# Designing a nanobody against glutamine--fructose-6-phosphate aminotransferase

The target is glutamine--fructose-6-phosphate aminotransferase [isomerizing] from Gammaproteobacteria.

Target sequence: MLKNIFSTWNTQDVIPSMLQGLQRLEGEYGNFEGVGVATLMDRRIRHQYTQGTGPDLQHLLQKQSFSGHLGIAYMQPESAKYEKNGSVVHFYTTERLAVAYHGVIDNLSDIRNELWALGYEFETKTNGELVLSLIQRYLDIKLSPIDAIKTSAAHLQGIFALMALFAEPELLLAAGKYCPLQISVNGSLGYLGYDTKALSLLSSPITLVAEGNPVVLRPATTALSIENDFASF

Starting nanobody (both chains are numbered sequentially): QVQLVESGGGLVQAGGSLRLSCAASGSITNVLRMGWYRQAPGKQRELVAAIYRNGGTEYADSVKGRFTISRDNAKNTVYLQMNSLKPGDTAVYYCNLITSYDGDFYQYWGQGTQVTVSS

Predicted structure:
Amino acid sequence: MLKNIFSTWNTQDVIPSMLQGLQRLEGEYGNFEGVGVATLMDRRIRHQYTQGTGPDLQHLLQKQSFSGHLGIAYMQPESAKYEKNGSVVHFYTTERLAVAYHGVIDNLSDIRNELWALGYEFETKTNGELVLSLIQRYLDIKLSPIDAIKTSAAHLQGIFALMALFAEPELLLAAGKYCPLQISVNGSLGYLGYDTKALSLLSSPITLVAEGNPVVLRPATTALSIENDFASF
Amino acid sequence: QVQLVESGGGLVQAGGSLRLSCAASGSITNVLRMGWYRQAPGKQRELVAAIYRNGGTEYADSVKGRFTISRDNAKNTVYLQMNSLKPGDTAVYYCNLITSYDGDFYQYWGQGTQVTVSS
Repeated sequence: MLKNIFSTWNTQDVIPSMLQGLQRLEGEYGNFEGVGVATLMDRRIRHQYTQGTGPDLQHLLQKQSFSGHLGIAYMQPESAKYEKNGSVVHFYTTERLAVAYHGVIDNLSDIRNELWALGYEFETKTNGELVLSLIQRYLDIKLSPIDAIKTSAAHLQGIFALMALFAEPELLLAAGKYCPLQISVNGSLGYLGYDTKALSLLSSPITLVAEGNPVVLRPATTALSIENDFASF
Repeated sequence: QVQLVESGGGLVQAGGSLRLSCAASGSITNVLRMGWYRQAPGKQRELVAAIYRNGGTEYADSVKGRFTISRDNAKNTVYLQMNSLKPGDTAVYYCNLITSYDGDFYQYWGQGTQVTVSS
């Protein structure tokens, strides 16, 4: 359904797996305007984006020594295609939290006003920044990352797929509203995404996760769905 | 190639009612949501009501209890029953359709229908 965002985890290093995933999606769905990745390294999030190709991104990541056990990868569709506005990826990151989403969220204006009244300031006022700031608001009032994502997803009105990368504790969380989440795990490697077609290129079985349940991935673990069950709504 | 045609707008006295209709035609697949937005002069377009494929609904706080969204899936038609209208409901109302195809979301918009509520 939504093909432009996926997450990986690996007990070794996610960068090769992320680049392989991007290559597979490009081969299946054709050209994109650009590609980006975010990974955790030493409990800090690093991000790289290029308007070039997967090989251009690979070069940049090697030059800057990117690594990590958890990551988010995304592809931007060509902007000239009006009818695909819901496929644009909205990304924003700090050193501690990264958010990627695509879809339609109708109440971002109201959320901005709520956050502004609470004293939050915005650098870009982009949709990615607004969603990240909402999650950060819930963290600031001491909700756990799982509860912050659950509460944020319930607060957001629309149809969307959301992935968030947390530096401390080191977590990747995914949630969707009307967008089924899909998981493929093979030993020490996993992919998490919203498009069965692209993930079916893996040799591992694909598992569908019911909507409304955030998925939690932790470094050096295959901790699928147990915390998903905890987070039942 | 999807077309949305709104009808039912017009002039009404405060406290009155209107029923908006929007018929979708063309190559329509995998409808995820139908809805109504409105835009008053000098203001941002805002969601008024939405109905999702699973039958779930959402409403702007300013219209809860007064407006009701419904649909006829066989006709790809969405309705907005607007009761207890107020001058603040004056706006152009736009029909919105969200579909999915081949891993992408698509949004379609109608041309809009004017609703004017006189005091």

All structures and mutation effects here come from computation, not from experiment.

## Candidate 1

What does Y52→R, in the nanobody's CDR2, do to the starting design?

Prediction: The mutation is predicted to impair binding severely. Y52 lies against target I159 and Y178, whereas the arginine variant cannot be placed reliably on the target. A flexible, charged side chain is probably a poor substitute for a ring on this largely nonpolar patch. The starting design remains the parent, the best design so far and the basis for the next candidate.

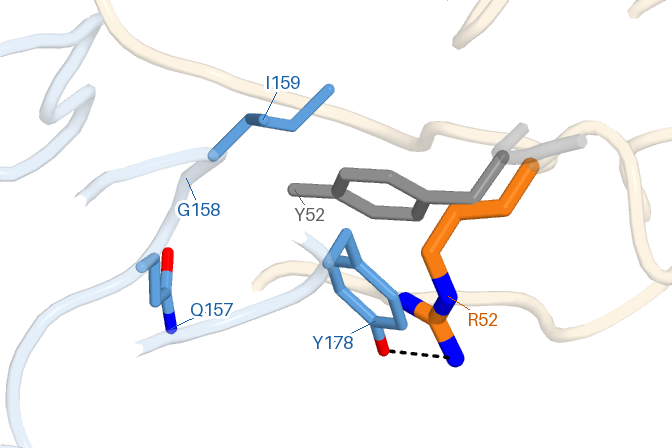
Y52→R near target Q157, G158, I159 and Y178, with the old side chain gray, the new one orange and target residues blue. Only one of the repeated predictions is pictured each time, with dashes for its possible hydrogen bonds; the text follows the consensus of the predictions, so the two can differ.

## Candidate 2

How does the parent respond to R33→I in CDR1 together with E58→V in CDR2?

Prediction: The pair is predicted to be strongly deleterious. In the parent, R33 forms a salt bridge with target D106 and touches target I159, while E58 bridges to target K177 and touches target Q157. Neither hydrophobic replacement can pair with a charge, which may explain why no convincing complex emerges. Their separate effects are unresolved.

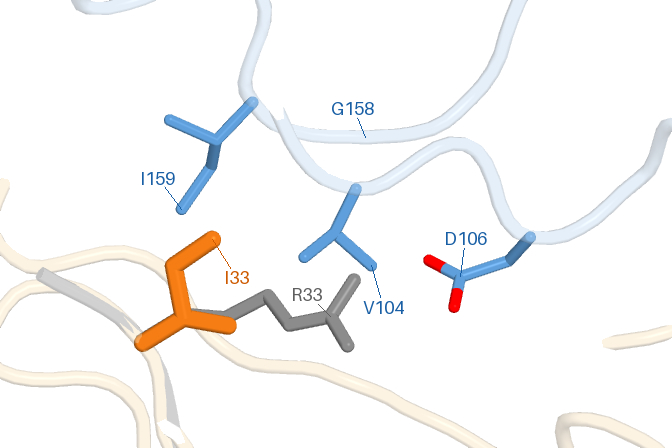
R33→I, overlaid on the parent's pose, near target V104, D106, G158 and I159.

## Candidate 3

What follows from combining L32→Q in CDR1 with Y106→L in CDR3?

Prediction: Together they are predicted to improve binding. L32 rests on target M1 and I159, while Q32 only grazes the latter. Binder position 106 has no lasting target contact with either side chain. Elsewhere, Y52 gains packing against target G158, so a subtle resettling may help, but neither mutation can be credited alone. Both are carried forward in the new parent.

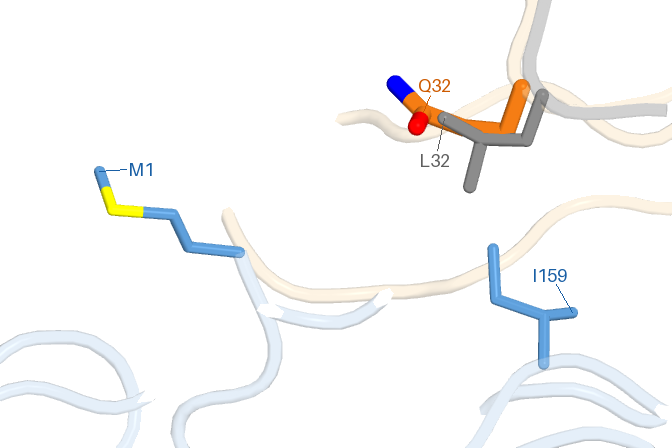
L32→Q beside target M1 and I159.

## Candidate 4

How do Y52→G in CDR2 and D104→E in CDR3 compare with the parent?

Prediction: They are predicted to impair binding greatly. Y52 packs against target G158 and Y178 and hydrogen-bonds to the former's backbone, and D104 shares a backbone hydrogen bond with target M1. The variant has no trustworthy bound model. Removing a whole ring seems a likelier cause than lengthening an acid, though this pair cannot prove it.

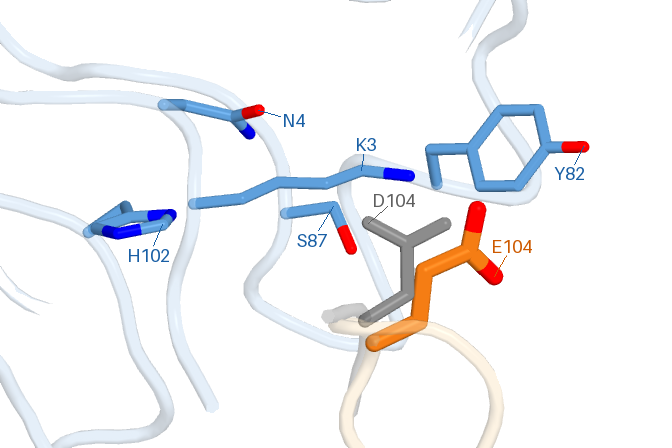
D104→E among target K3, N4, Y82, S87 and H102.

## Candidate 5

What is the effect of F105→S in CDR3?

Prediction: Serine is predicted to be highly deleterious. F105 nestles against target L2, G86, G103 and I159, but S105 only brushes target M1, L2, G86 and S87. Y52 also loses its packing on target G158. The small polar side chain probably leaves the ring's space unfilled.

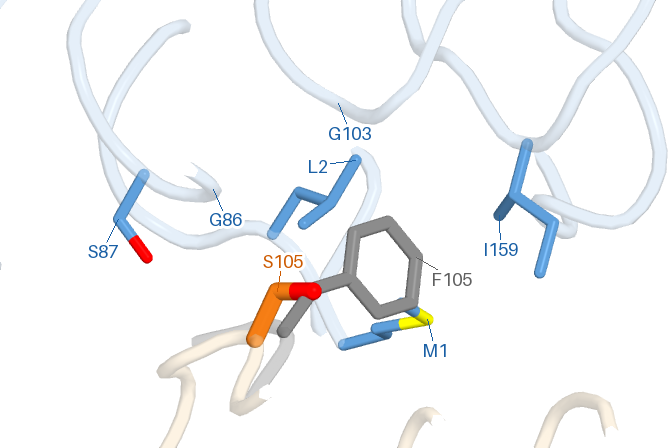
F105→S with target M1, L2, G86, S87, G103 and I159.

## Candidate 6

What happens when CDR3 takes both D104→G and the reversion L106→Y?

Prediction: This combination is predicted to be deleterious. The backbone hydrogen bond from D104 to target M1 disappears, leaving G104 in faint contact with target L2 and H102. Y106 gains packing on target N85, but Y52 loses its packing on target G158 and E58 its salt bridge with target K177. Glycine may loosen the loop, although the two effects cannot be separated.

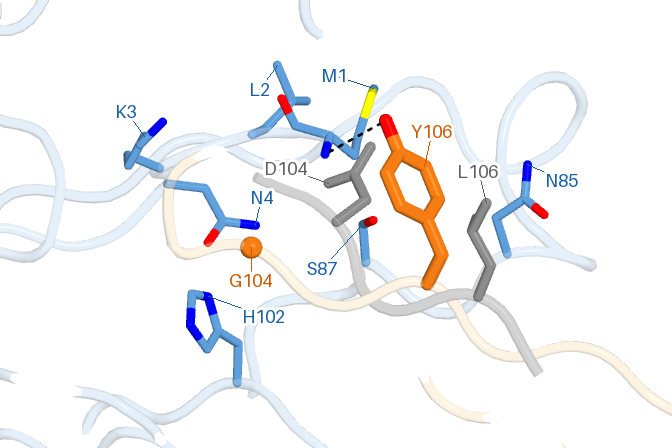
D104→G and L106→Y near target M1, L2, K3, N85 and H102.

## Candidate 7

How does E58→T in CDR2 fare?

Prediction: It is predicted to impair binding. E58 lies against target Q157 and pairs with target K177, whereas T58 holds no stable contact. The packing of Y52 on target G158 is lost too. Threonine is presumably too short to reach these partners, and it has no charge to offer the lysine. Candidate 3 remains the parent.

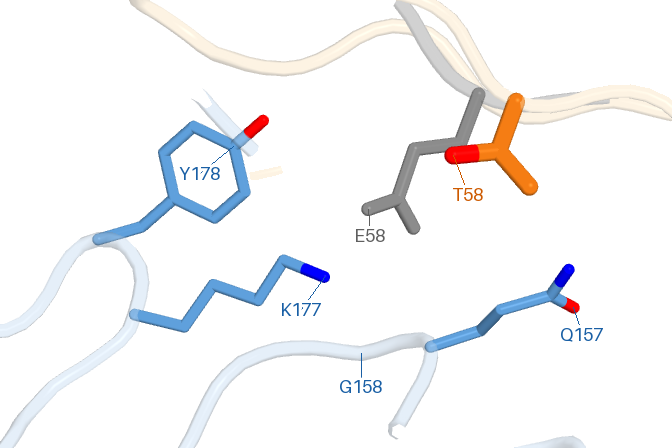
E58→T near target Q157, G158, K177 and Y178.

## Candidate 8

What does Y101→R in CDR3 change?

Prediction: Arginine here is predicted to be beneficial. Neither the old nor the new side chain engages the target consistently, so direct contacts do not explain the result. Binder Y108 gains packing against target N85, which suggests an indirect effect on the loop. R101 becomes part of the parent.

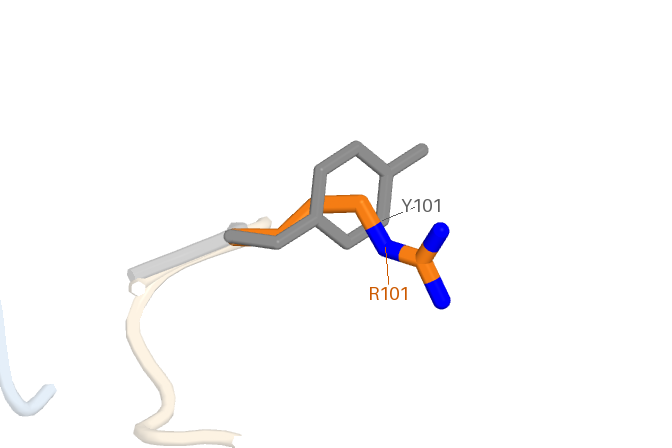
Y101→R, with no target residue close enough to be drawn.

## Candidate 9

What comes of S100→R, also in CDR3?

Prediction: The mutation is predicted to improve binding. S100 skims target M1, and R100 makes similarly light contact with target C179 and Y194. Nearby, I98 gains packing on target I159 and D104 on target H102, although D104 also approaches the like charge of target E83. The benefit may come from better seating of CDR3 more than from the arginine's own contacts. This candidate is the new parent.

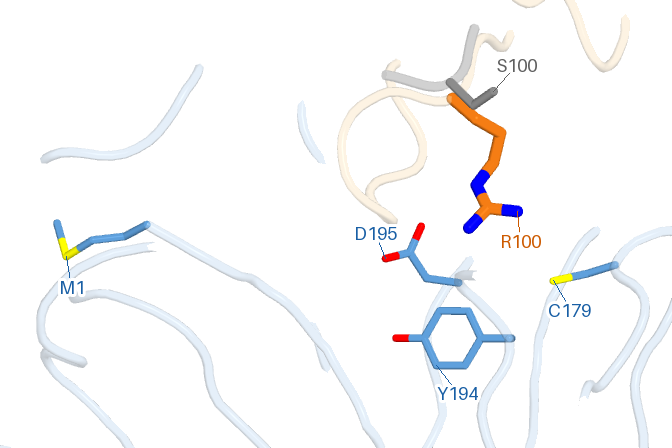
S100→R near target M1, C179, Y194 and D195.

## Candidate 10

How does this parent respond to Y52→D in CDR2?

Prediction: Aspartate is predicted to be strongly deleterious. The tyrosine rests on target G158 and Y178, and without it no dependable binding arrangement is found. A short acid fares poorly, as the long, basic arginine does, suggesting that the missing ring matters more than the sign of the charge.

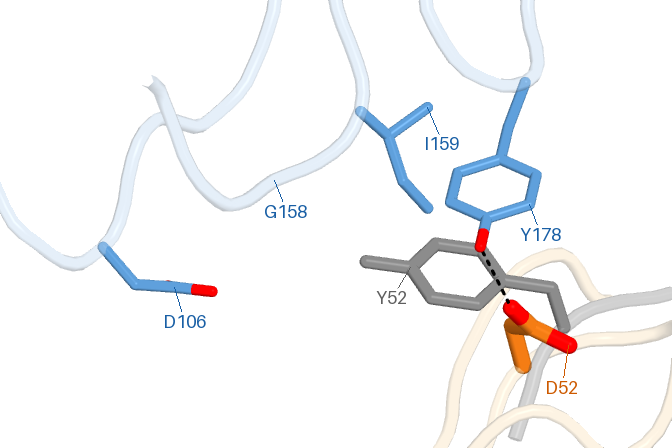
Y52→D near target D106, G158, I159 and Y178.

## Candidate 11

What is the consequence of R33→G in CDR1?

Prediction: Glycine is predicted to impair binding sharply. The salt bridge from R33 to target D106 vanishes, and G33 makes no persistent contact. Packing is also lost between Q32 and target I159 and between D104 and target K3. New hydrogen bonds, from Y59 to target Q157 and from D104 to target M1, do not compensate, nor does relief of the like-charge approach of E58 to target D106. The salt bridge therefore appears to be an anchor.

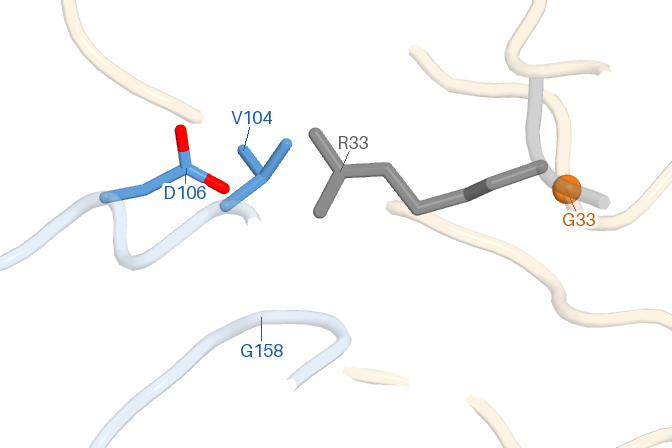
R33→G beside target V104, D106 and G158.

## Candidate 12

What results from Y52→G in CDR2 paired with G103→H in CDR3?

Prediction: The pair is predicted to be highly deleterious. In the parent, Y52 covers target G158 and Y178, and binder G103 lightly touches target H102, Y194 and D195. The variant's placement is too uncertain to assign contacts. Histidine might crowd the loop, but loss of the tyrosine could be enough by itself.

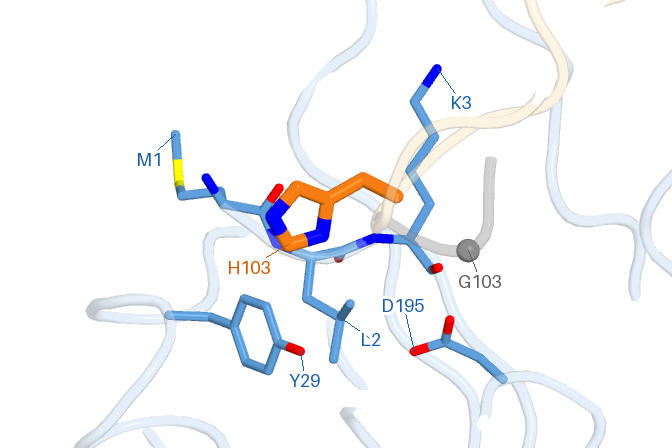
Binder G103→H, overlaid on the parent's pose, near target M1, L2, K3, Y29 and D195.

## Candidate 13

How do Y52→D and G56→L, both in CDR2, act together?

Prediction: They are predicted to impair binding severely. The parent's G56 just reaches target Y178, against which Y52 packs, and the variant yields no credible complex. Since Y52→D alone does the same, the added leucine evidently offers no rescue, and its own effect stays unknown.

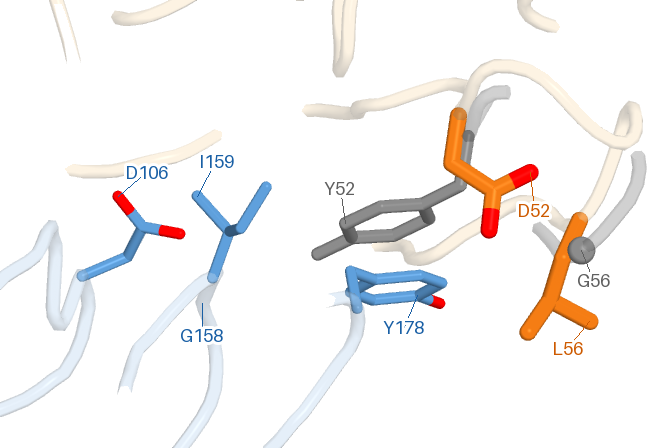
Y52→D and G56→L near target D106, G158, I159 and Y178.

## Candidate 14

What about Y52→S with Y59→Q, again within CDR2?

Prediction: This candidate is predicted to be strongly deleterious. Y52 sits on target G158 and Y178, while Y59 only grazes target Q157. With both replaced, the nanobody finds no reliable position. Y52 is the likelier source of the loss, which would imply that serine's hydroxyl cannot stand in for the whole tyrosine.

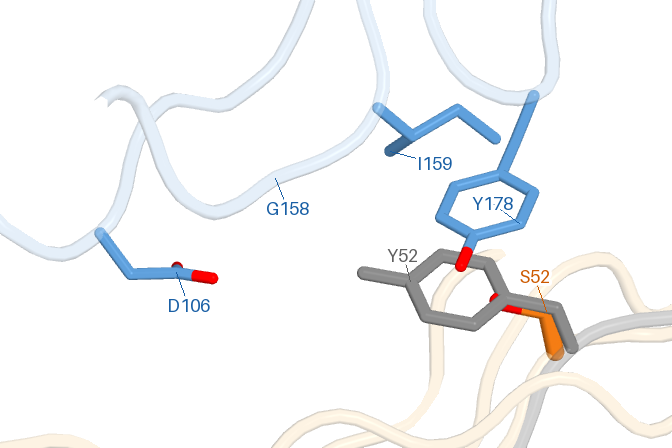
Y52→S near target D106, G158, I159 and Y178.

## Candidate 15

How does F105→L in CDR3 compare with the parent?

Prediction: Leucine is predicted to impair binding greatly. F105 packs against target H102, G103, I159 and C179, and its backbone hydrogen-bonds to target S87. L105 keeps only the contact with target I159. Q32 loses its packing on target I159, and D104 its packing on target K3. Hydrophobicity alone seems insufficient: the broad, flat ring probably fills the site and positions the backbone.

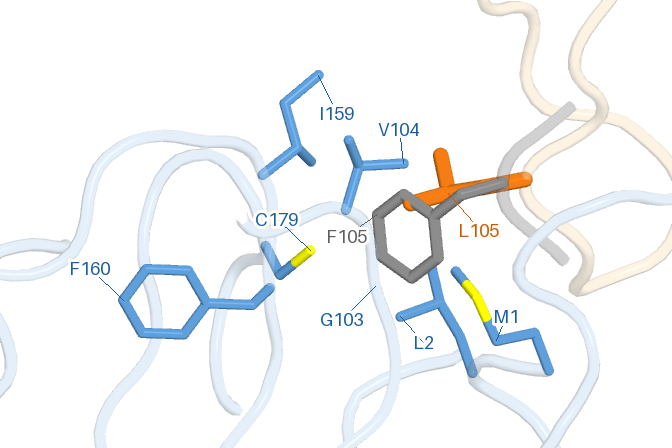
F105→L among target G103, V104, I159, F160 and C179.

## Candidate 16

What does F105→D do at the same CDR3 position?

Prediction: The acid is predicted to be highly deleterious. The ring's packing and the backbone bonds to target S87 give way to glancing contacts with target M1, N85, I159 and C179. The nanobody shifts, gaining contacts from R33 to target I159, E58 to target Q157 and R100 to the backbone of target Y178, but these do not make up the loss. Like serine and leucine, aspartate probably underfills the site, and burying its charge may add a further cost.

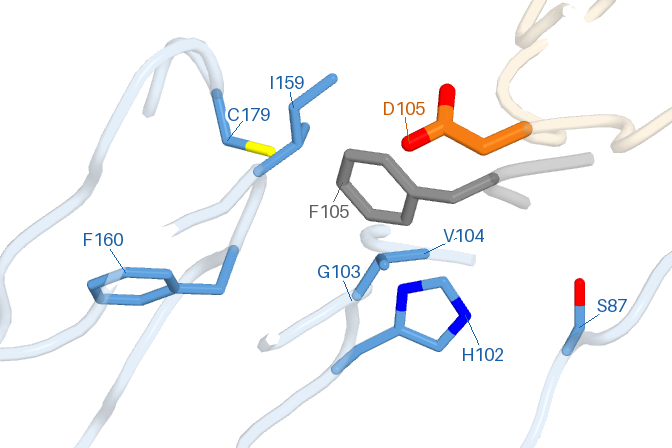
F105→D among target S87, H102, G103, I159 and C179.

## Candidate 17

What is the effect of Q107→T in CDR3?

Prediction: Threonine is predicted to impair binding severely. Q107 rests on target V104 and hydrogen-bonds through its backbone to target N85, whereas T107 merely brushes target K84, N85 and V104. I98 also loses its packing on target I159, and D104 its hydrogen bond to the backbone of target S87. The shorter, β-branched side chain may disturb the loop's alignment. The parent is retained.

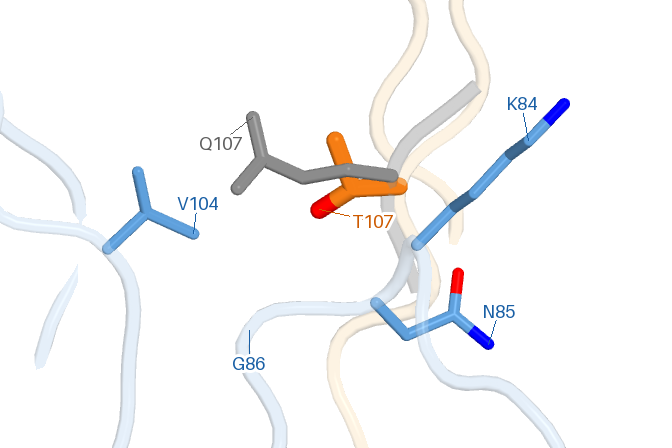
Q107→T near target K84, N85, G86 and V104.

## What this target wants from a binder

The best design is candidate 9, which carries L32→Q, S100→R, Y101→R and Y106→L. It is predicted to bind far better than the starting nanobody, and its interface is modelled with confidence.

Final sequence: QVQLVESGGGLVQAGGSLRLSCAASGSITNVQRMGWYRQAPGKQRELVAAIYRNGGTEYADSVKGRFTISRDNAKNTVYLQMNSLKPGDTAVYYCNLITRRDGDFLQYWGQGTQVTVSS

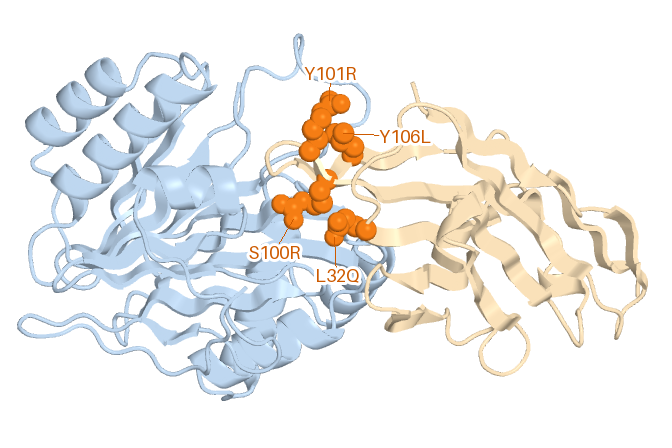
The whole final complex, with the target pale blue, the binder pale orange and the side chains that differ from the start as orange spheres.

The predictions favor two aromatic anchors on the binder: Y52 against target G158 and Y178, and F105 against target H102, G103, I159 and C179. They also favor a positively charged R33 opposite target D106, which framework Y37 and L47 contact as well. Glutamine at binder position 107 packs on target V104 and appears to help keep the CDR3 backbone bonded to target N85. Glutamate is preferred to threonine at binder position 58, although its salt bridge with target K177 is absent from the final model.

The predicted gains come from positions around these anchors: arginines at binder positions 100 and 101, and Q32 with L106 as a pair. Each step coincides with new packing by other residues. The predictions argue against removing either anchor ring, even for leucine at 105, against stripping the charged side chain from position 33, and against threonine at 107.